Changing a nanobody against a plasmid stabilization protein, one candidate at a time

The target is the plasmid stabilization system protein from Tistrella mobilis, or possibly one domain of it, and the binder is a nanobody of 123 residues. Structures and outcomes alike are model predictions; nothing here was measured at the bench. Both chains are numbered sequentially from the first residue shown.

Target sequence: MYRHVYSPNARRQLTTLYGYIAEASGPERARGYLQRIDDFCGLLTTFPRLGRNRSDVMPGLRVAVFERRVTIAYRHDVDRLTVIDILYRGRNVEAYWRQPPPK
Starting nanobody: QVQLQESGGGLVQAGGSLRLSCTTSGLTSSIGALSWFRQAPGEEREFVGAIIVREDLTDYADSVKGRFTISRDNAKNTFYLQMNSLKTEDTAVYYCAAQVPIPGRTGYFRVYWGQGTQVTVSS

A model of the two together, with the target as the first chain:
């Protein structure tokens, strides 16, 4: 069984998302939400074509939306799924992807 | 005990339709994904389609896309595979499978299989 992995950038974005939800609704709600994201990414590993093809942004990129709030950008190689970005709250993902990547 | 039971298989003429059912029971947690597979004699089991239940996101094999649709009835704990415009190559035993989250291991799922139901499409 393969486990999906988070890029360094996606891990930072998860930490930011945790902070948003924990501040608004408490750490239990935040932890639960991140667990559901992790489960969703695990399901994408089994069904990688569920995300829309966005090879126009980055070769091999696919994009799925979790709970109509979170955009999950990922790549799927033969037996591994790598989460590239996790973008919350209707952020303009096109504008985000045109910006230089943060270090 | 988690159990999946398929029904609705049978004999149908090419161009016809069938609806398969997959009834779930014994679940202590929600299903992450529900999938349909099929296997013809002497062939490997082939993916047909799946739904990620919470997100209502579906995917289908290219060979059935546009002809097959997954749906569900929450009140009956039942998922459906609507099969339209059937072809002789759709003849197979159809299985449903459920991926159920493993408590304490986020991102990991236990898979449960049904017994299968025969679909035969005659020309």
């Amino acid at each position: 069984m393969y486990r999906h992995v988070y890029s360094p950038n996606a891990r930072r974005q998860l930490t930011t998302l945790y902070g948003y939800i924990a501040e608004a609704s408490g750490p239990e709600r935040a932890r639960g939400y991140l667990q559901r994201i992790d489960d969703f990414c695990g399901l994408l590993t089994t069904f990688p074509r569920l995300g829309r093809n966005r090879s126009d942004v980055m070769p091999g990129l696919r994009v799925a939306v979790f709970e109509r709030r979170v955009t999950i950008a990922y790549r799927h190689d033969v037996d591994r799924l790598t989460v590239i970005d996790i973008l919350y709250r209707g952020r303009n993902v096109e504008a985000y992807w045109r910006q230089p990547p943060p270090k | 005990q988690v159990q999946l039971q398929e029904s609705g298989g049978g004999l149908v003429q090419a161009g016809g339709s069938l609806r398969l059912s997959c009834t779930t029971s014994g679940l202590t947690s929600s299903i992450g994904a529900l999938s349909w597979f099929r296997q013809a004699p002497g062939e490997e089991r082939e993916f047909v389609g799946a739904i990620i239940v919470r997100e209502d996101l579906t995917d289908y094999a290219d060979s059935v896309k546009g002809r097959f649709t997954i749906s569900r009835d929450n009140a009956k704990n039942t998922f459906y595979l609507q099969m339209n415009s059937l072809k002789t190559e759709d003849t197979a035993v159809y299985y449903c499978a459920a991926q159920v989250p493993i408590p304490g291991r986020t991102g990991y799922f236990r898979v449960y299989w049904g017994q299968g139901t025969q679909v035969t499409v005659s020309s």

The site on the target combines a greasy centre with a charged rim. Helix residues Phe40 and Leu43 and loop residues Phe47 and Leu50 form the centre. Around them lie Arg3, Arg36, Asp38, Asp39, Arg49 and Glu67. In the starting model, the nanobody's CDR1 and CDR2 cover much of the greasy centre, while CDR3 reaches across Leu43 towards Asp38, Asp39 and Arg3. Each candidate below was made from the working design, meaning the best-ranked design up to that point.

1. The first candidate carried p.Gly107Leu in CDR3, and it ranked worse than the working design. The backbone of Gly107 had hydrogen-bonded to target Asp39; with Leu107, the model gave no reliable placement for the residue. A likely reason is bulk, since glycine has no side chain to accommodate. Gly107 was kept.

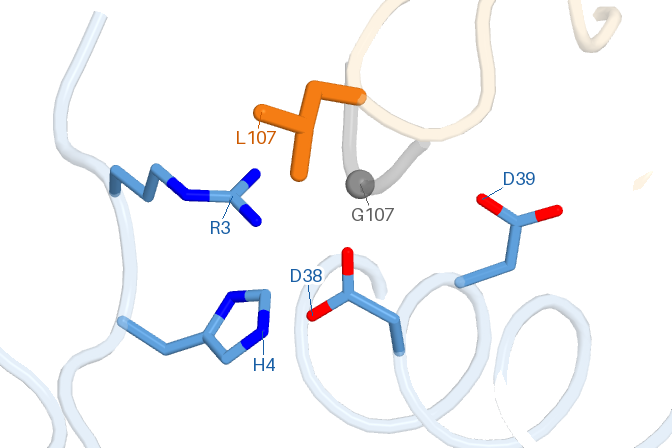
Close-up of p.Gly107Leu, laid onto the earlier design's pose, with the old side chain in gray, the new one in orange and target residues Arg3, His4, Asp38 and Asp39 in blue. The close-ups each come from a single predicted structure, whose polar contacts are dashed; some don't hold up in repeat predictions, and the text doesn't count them.

2. Next came p.Ile52Tyr in CDR2, and the modelled interface deteriorated. Ile52 had packed against target Phe40, Leu43 and Leu50, at the heart of the greasy patch, whereas Tyr52 could not be placed with confidence. Tyrosine is larger and carries a polar hydroxyl, which probably suits this pocket less well. The working design kept Ile52.

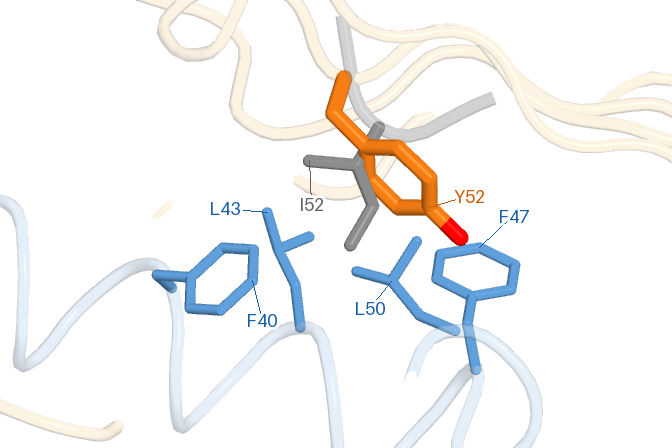
Close-up of p.Ile52Tyr with target residues Phe40, Leu43, Phe47 and Leu50.

3. This candidate made the change p.Tyr108Asp in CDR3, and it was predicted to bind better. Tyr108 had rested on target Met1 and Arg3; Asp108 makes only slight contact with Arg3. The gain therefore did not come from more packing. Opposite charge near Arg3 may help, though the contact is too thin to settle the matter. Asp108 was carried forward.

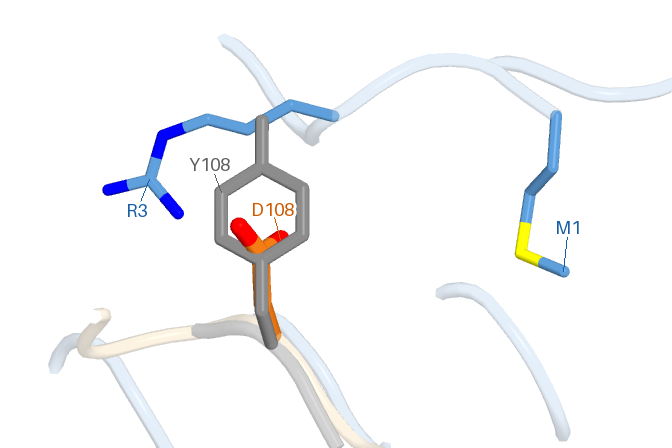
Close-up of p.Tyr108Asp with target residues Met1 and Arg3.

4. Two changes were made together, p.Arg54Asn in CDR2 and p.Gly107Tyr in CDR3, and the candidate ranked far worse. Arg54 had formed a salt bridge with target Glu67, despite sitting near the like-charged Arg36, and the backbone of Gly107 had bonded to Asp39. Neither new residue was modelled with confidence. Lost charge at 54 and added bulk at 107 could both have contributed, but the pair cannot be separated. Both original residues stayed.

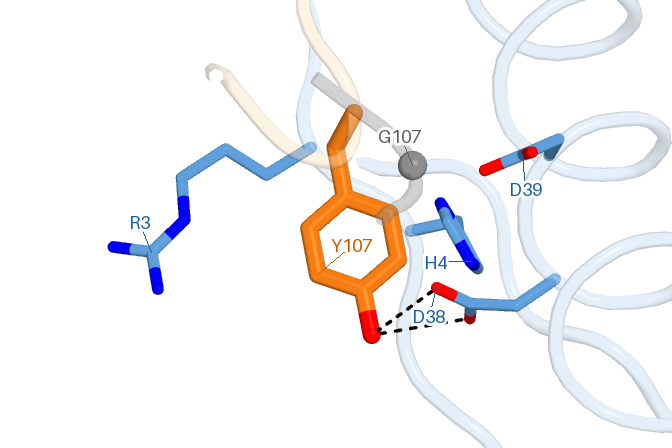
Close-up of p.Gly107Tyr with target residues Arg3, His4, Asp38 and Asp39.

5. With p.Ala50Leu in CDR2 and p.Phe109Asn in CDR3, the modelled interaction became far weaker. Ala50 had touched target Phe47, and Phe109 had covered Asp39, Gly42 and Leu43; the positions of both replacements were uncertain. Swapping an aromatic ring for a small polar group beside Leu43 looks unfavourable, yet the larger residue at 50 may share the blame. Neither change was kept.

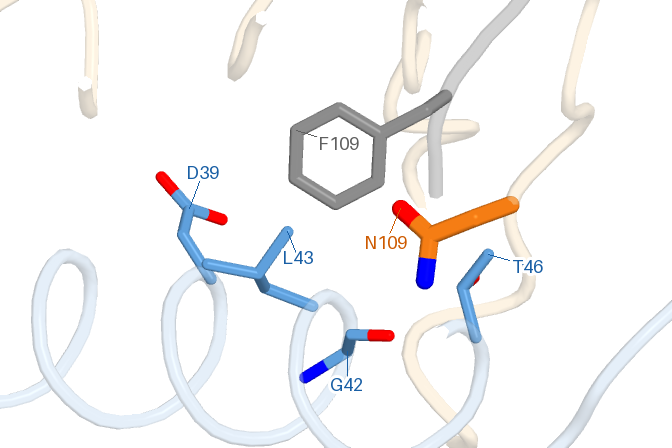
Close-up of p.Phe109Asn with target residues Asp39, Gly42, Leu43 and Thr46.

6. The pair p.Ser35Gly in CDR1 and p.Phe109Ile in CDR3 was expected to reduce affinity, by a large margin. Ser35 had packed against target Phe47 and Phe109 against Asp39, Gly42 and Leu43, but the model was unsure of both new residues. Isoleucine is still greasy, so the missing aromatic ring may matter, although the change at 35 clouds that reading. Ser35 and Phe109 remained.

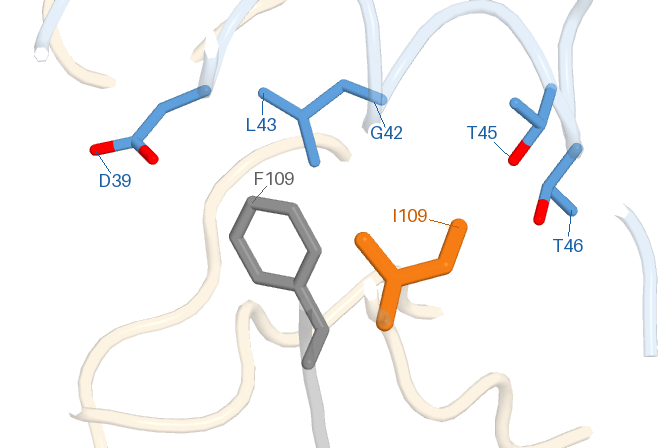
Close-up of p.Phe109Ile with target residues Asp39, Gly42, Leu43, Thr45 and Thr46.

7. A single change in CDR2, p.Leu57Val, ranked far worse. Leu57 had packed against Phe40 on the target helix, and the model found no dependable position for Val57. Valine is just as greasy but shorter, so it may fill the space beside Phe40 less completely. Leu57 was retained.

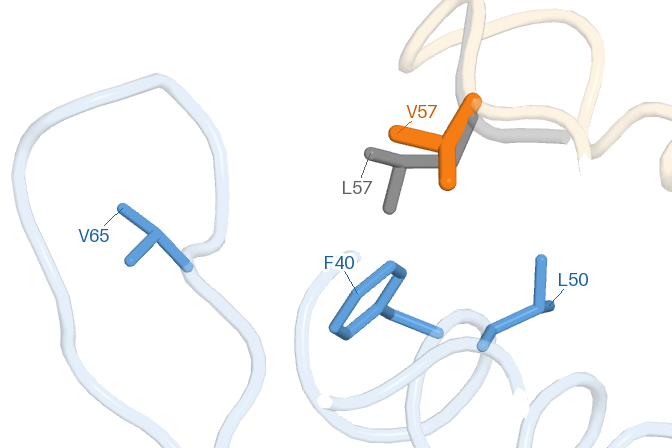
Close-up of p.Leu57Val, laid onto the earlier design's pose, with target residues Phe40, Leu50 and Val65.

8. In CDR3, p.Gln99Tyr was tried, and the modelled interface improved. Gln99 had touched target Leu43, Thr46 and Phe47 and hydrogen-bonded to Thr46. Tyr99 gave up that bond but still packed against Thr46 and Phe47, while the binder's Ala33 gained contact with Leu43. An aromatic ring facing Phe47 plausibly outweighs the lost bond. Tyr99 joined Asp108 in the working design.

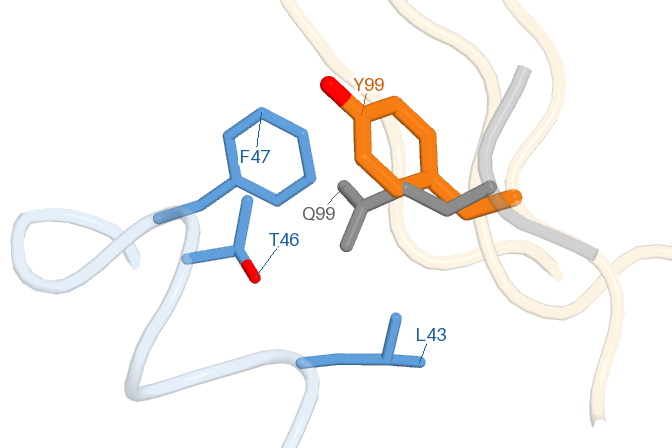
Close-up of p.Gln99Tyr with target residues Leu43, Thr46 and Phe47.

9. The change p.Leu57Phe returned to CDR2, and the candidate was predicted to bind far worse. Leu57 had again been packed against target Phe40, and Phe57 received no trustworthy placement. Phenylalanine is bulkier than leucine, while the valine tried earlier was smaller; the space beside Phe40 seems to suit leucine's size. Leu57 stayed in place.

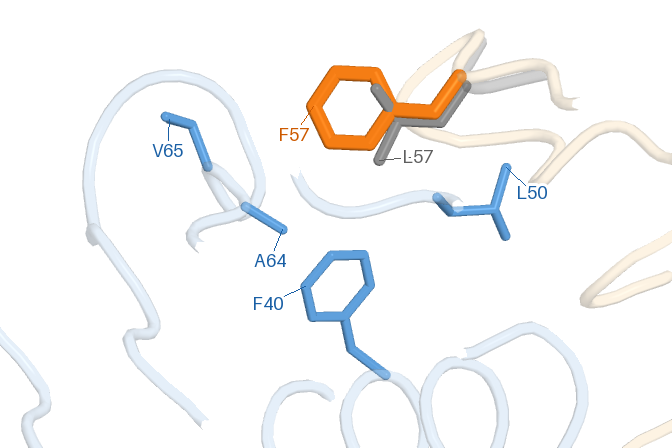
Close-up of p.Leu57Phe with target residues Phe40, Leu50, Ala64 and Val65.

10. In p.Tyr99Met, the newly adopted CDR3 tyrosine was replaced, and the modelled interaction got much weaker. Tyr99 had packed against target Thr46 and Phe47; Met99 could not be positioned reliably. Methionine is greasy and flexible but has no ring, which may be what Phe47 favors. The working design held on to Tyr99.

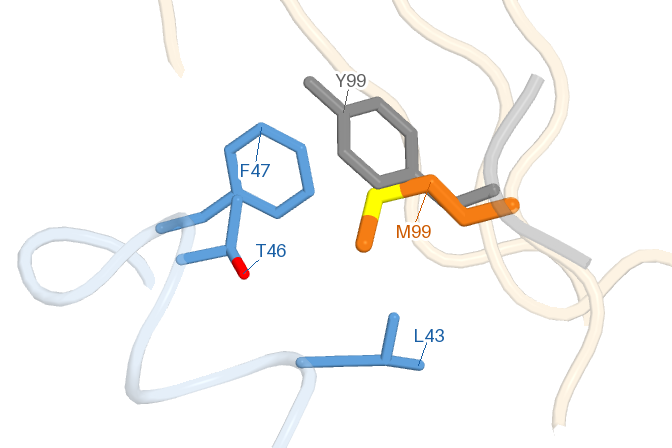
Close-up of p.Tyr99Met with target residues Leu43, Thr46 and Phe47.

11. For p.Arg54Tyr in CDR2, the ranking was worse. Arg54 had both packed against target Glu67 and formed a salt bridge with it, whereas Tyr54 held no steady contact with the target. Tyrosine has no positive charge to pair with Glu67, and this probably costs more than is gained by easing the crowding with Arg36. Arg54 was left unchanged.

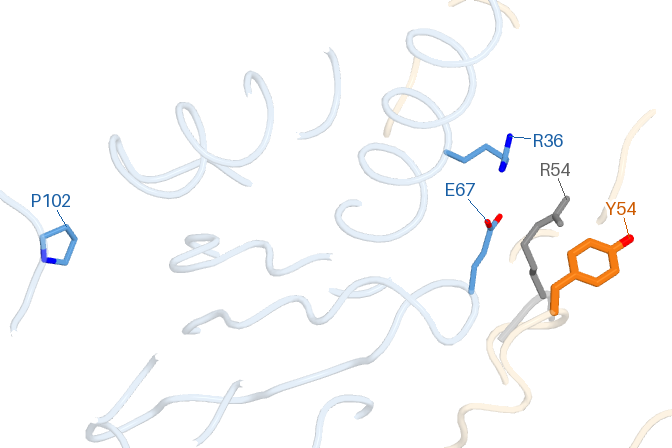
Close-up of p.Arg54Tyr with target residues Arg36, Glu67 and Pro102.

12. Two CDR2 changes, p.Ala50Tyr and p.Arg54Leu, were combined, and the modelled interface deteriorated severely. Ala50 had sat against target Phe47 and Arg54 had paired with Glu67, but neither replacement was placed with confidence. Too much bulk at 50 and a missing charge at 54 are both plausible causes, and this candidate cannot divide them. Ala50 and Arg54 were kept.

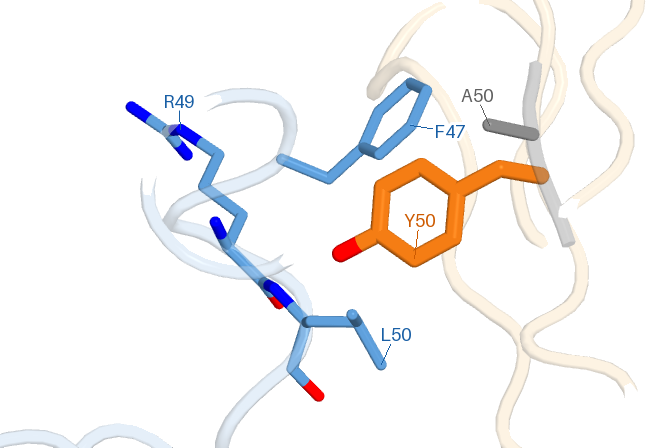
Close-up of p.Ala50Tyr with target residues Phe47, Arg49 and Leu50.

13. The combination of p.Arg54Gly in CDR2 and p.Tyr99Lys in CDR3 was expected to reduce affinity greatly. It removed the partner of target Glu67 along with the ring that had packed against Thr46 and Phe47, and both new residues were poorly defined in the model. A charged lysine is a doubtful match for Phe47, but the loss at 54 came with it. The working design was unchanged.

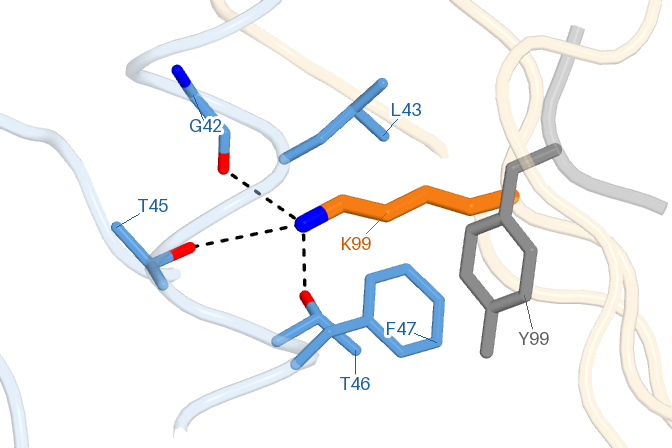
Close-up of p.Tyr99Lys with target residues Gly42, Leu43, Thr45, Thr46 and Phe47.

14. Another change at the same CDR3 position, p.Tyr99Leu, ranked far worse. Here the new side chain was placed: Leu99 packed against target Leu43, Thr46 and Phe47, one residue more than Tyr99 had reached. Ala33, however, lost its contact with Leu43. Greasy contact alone evidently does not account for the ranking, and the lost aromatic ring is the likelier explanation. Tyr99 remained.

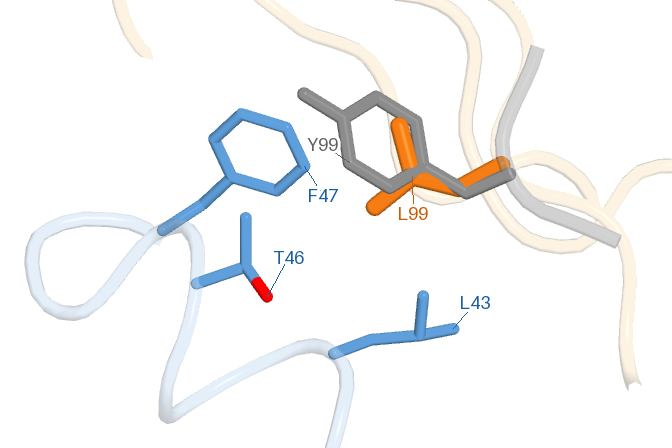
Close-up of p.Tyr99Leu with target residues Leu43, Thr46 and Phe47.

15. In CDR1, p.Ser35Leu was tested alone and was predicted to bind far worse. Ser35 had lain against target Phe47, while the model could not settle on a position for Leu35. Leucine is much larger than serine, so crowding is a reasonable inference. Ser35 was retained.

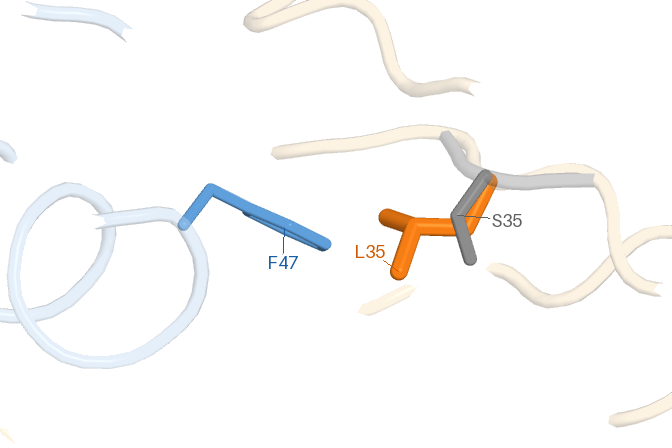
Close-up of p.Ser35Leu, laid onto the earlier design's pose, with target residue Phe47.

16. This candidate joined p.Gly32Ala in CDR1 to p.Asp56Gly in CDR2, and the modelled interaction got stronger. Gly32 had only grazed target Leu43; Ala32 packed against it. Position 56 had no steady target contact before or after, and Ala33 lost its contact with Phe47. The added methyl group on Leu43 may explain the gain, but the change at 56 was never isolated. Both changes were carried forward.

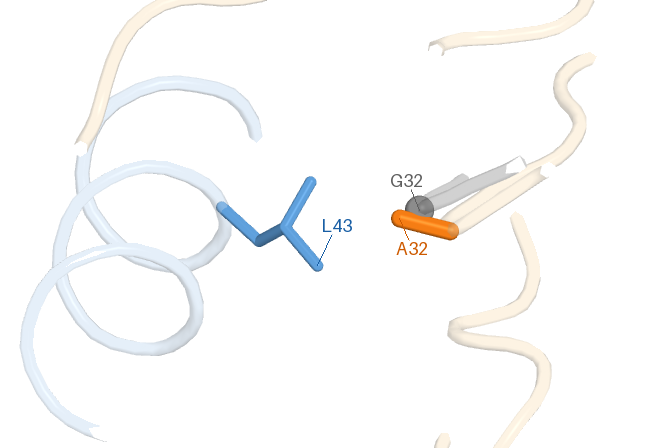
Close-up of p.Gly32Ala with target residue Leu43.

17. The CDR2 change p.Thr58Tyr ranked worse. Thr58 had made only marginal contact with target Leu50, and Tyr58 did no more. The contacts do not explain the decline; they show only that a larger, aromatic side chain brought no visible new packing. Thr58 stayed.

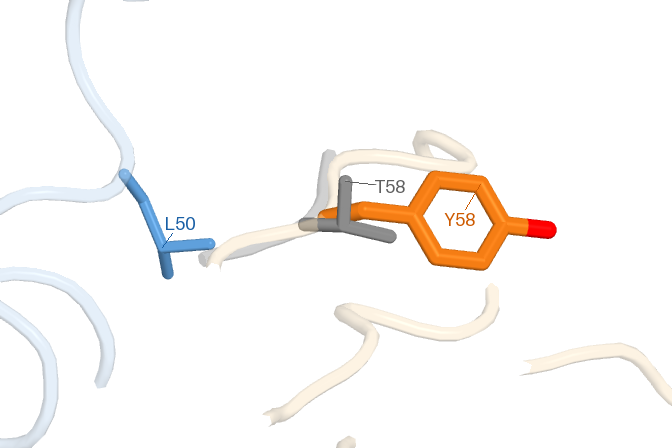
Close-up of p.Thr58Tyr with target residue Leu50.

18. With p.Gly107Gln in CDR3, the modelled interface deteriorated. The side chain of Gln107 packed against target His4 and hydrogen-bonded to its backbone, and the binder's Pro101 gained contact with Asp39. In exchange, Gly107's backbone bond to Asp39 disappeared, as did Thr106's bonds to Arg3 and Asp38 and its packing against Gln35. A side chain at 107 probably disturbs this tight stretch of loop. Gly107 was kept.

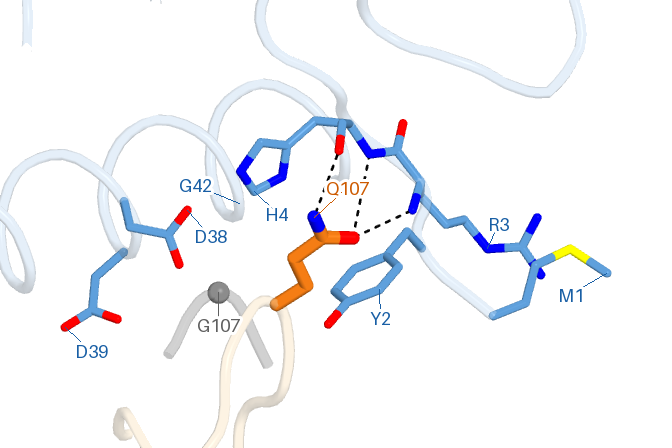
Close-up of p.Gly107Gln with target residues Met1, Tyr2, Arg3, His4, Asp38, Asp39 and Gly42.

19. The CDR2 change p.Glu55Asn was expected to reduce affinity. The side chain of Glu55 had hydrogen-bonded to the backbone of target Glu67 and packed against Phe40 and Phe66; Asn55 only skimmed Phe40 and Val65. Ile52 also lost its contact with Phe40, and Arg54 its packing against Glu67. Asparagine is shorter, which may be why these contacts were not kept. Glu55 remained.

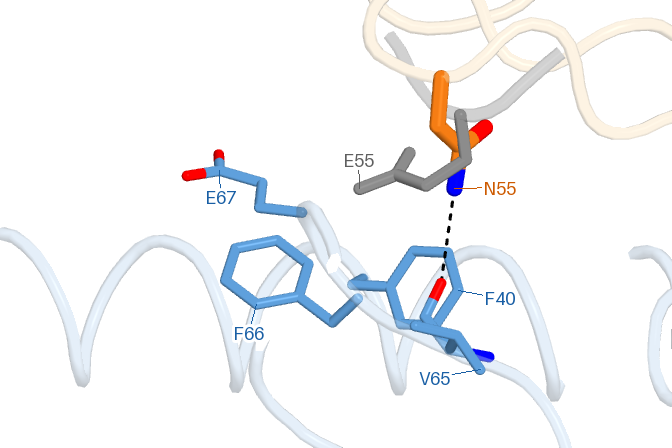
Close-up of p.Glu55Asn with target residues Phe40, Val65, Phe66 and Glu67.

The best design overall is the one from candidate 16, which carries p.Gly32Ala, p.Asp56Gly, p.Gln99Tyr and p.Tyr108Asp. It ranked far better than the starting nanobody, and its interface was modelled with moderate confidence.

Final nanobody: QVQLQESGGGLVQAGGSLRLSCTTSGLTSSIAALSWFRQAPGEEREFVGAIIVREGLTDYADSVKGRFTISRDNAKNTFYLQMNSLKTEDTAVYYCAAYVPIPGRTGDFRVYWGQGTQVTVSS

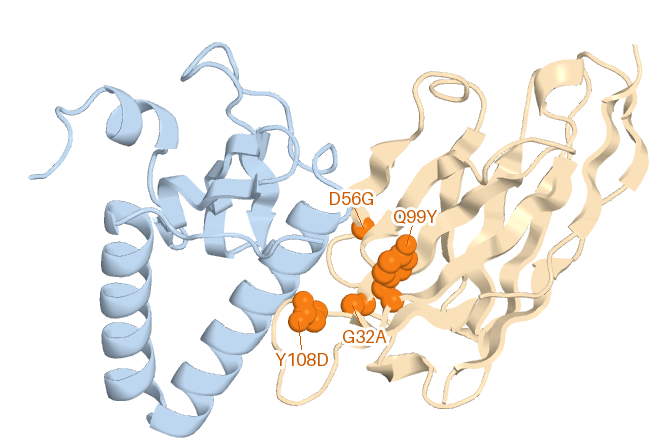
The whole final complex, with the target in pale blue, the nanobody in pale orange and the side chains that differ from the start as orange spheres.

What the predictions favor on this target is a closely fitted greasy core with a few well-placed charged and polar contacts around it. Against Phe40, Leu43 and Leu50, they favor Ile52 over tyrosine, and Leu57 over both a smaller and a larger greasy residue. Facing Phe47, they favor an aromatic ring at 99: tyrosine outranked glutamine, methionine and leucine, and lysine failed only in company with another change. Small residues seem to belong at 35 and 50, though the evidence at 50 comes entirely from paired changes. Phe109 should probably stay aromatic over Leu43, with the same reservation.

At the rim, position 54 calls for a positive charge to meet Glu67, and Glu55 should keep its reach to that residue's backbone. Position 107 is best left as glycine, since all three side chains tried there ranked lower, one of them in a pair. Aspartate at 108 is favored near Arg3, for reasons the contacts only partly show. Alanine at 32 and glycine at 56 are favored as a pair. The main things to avoid are extra bulk in the tight spots and the loss of Arg54's charge. More contact is no guarantee of a better ranking, as Leu99 showed.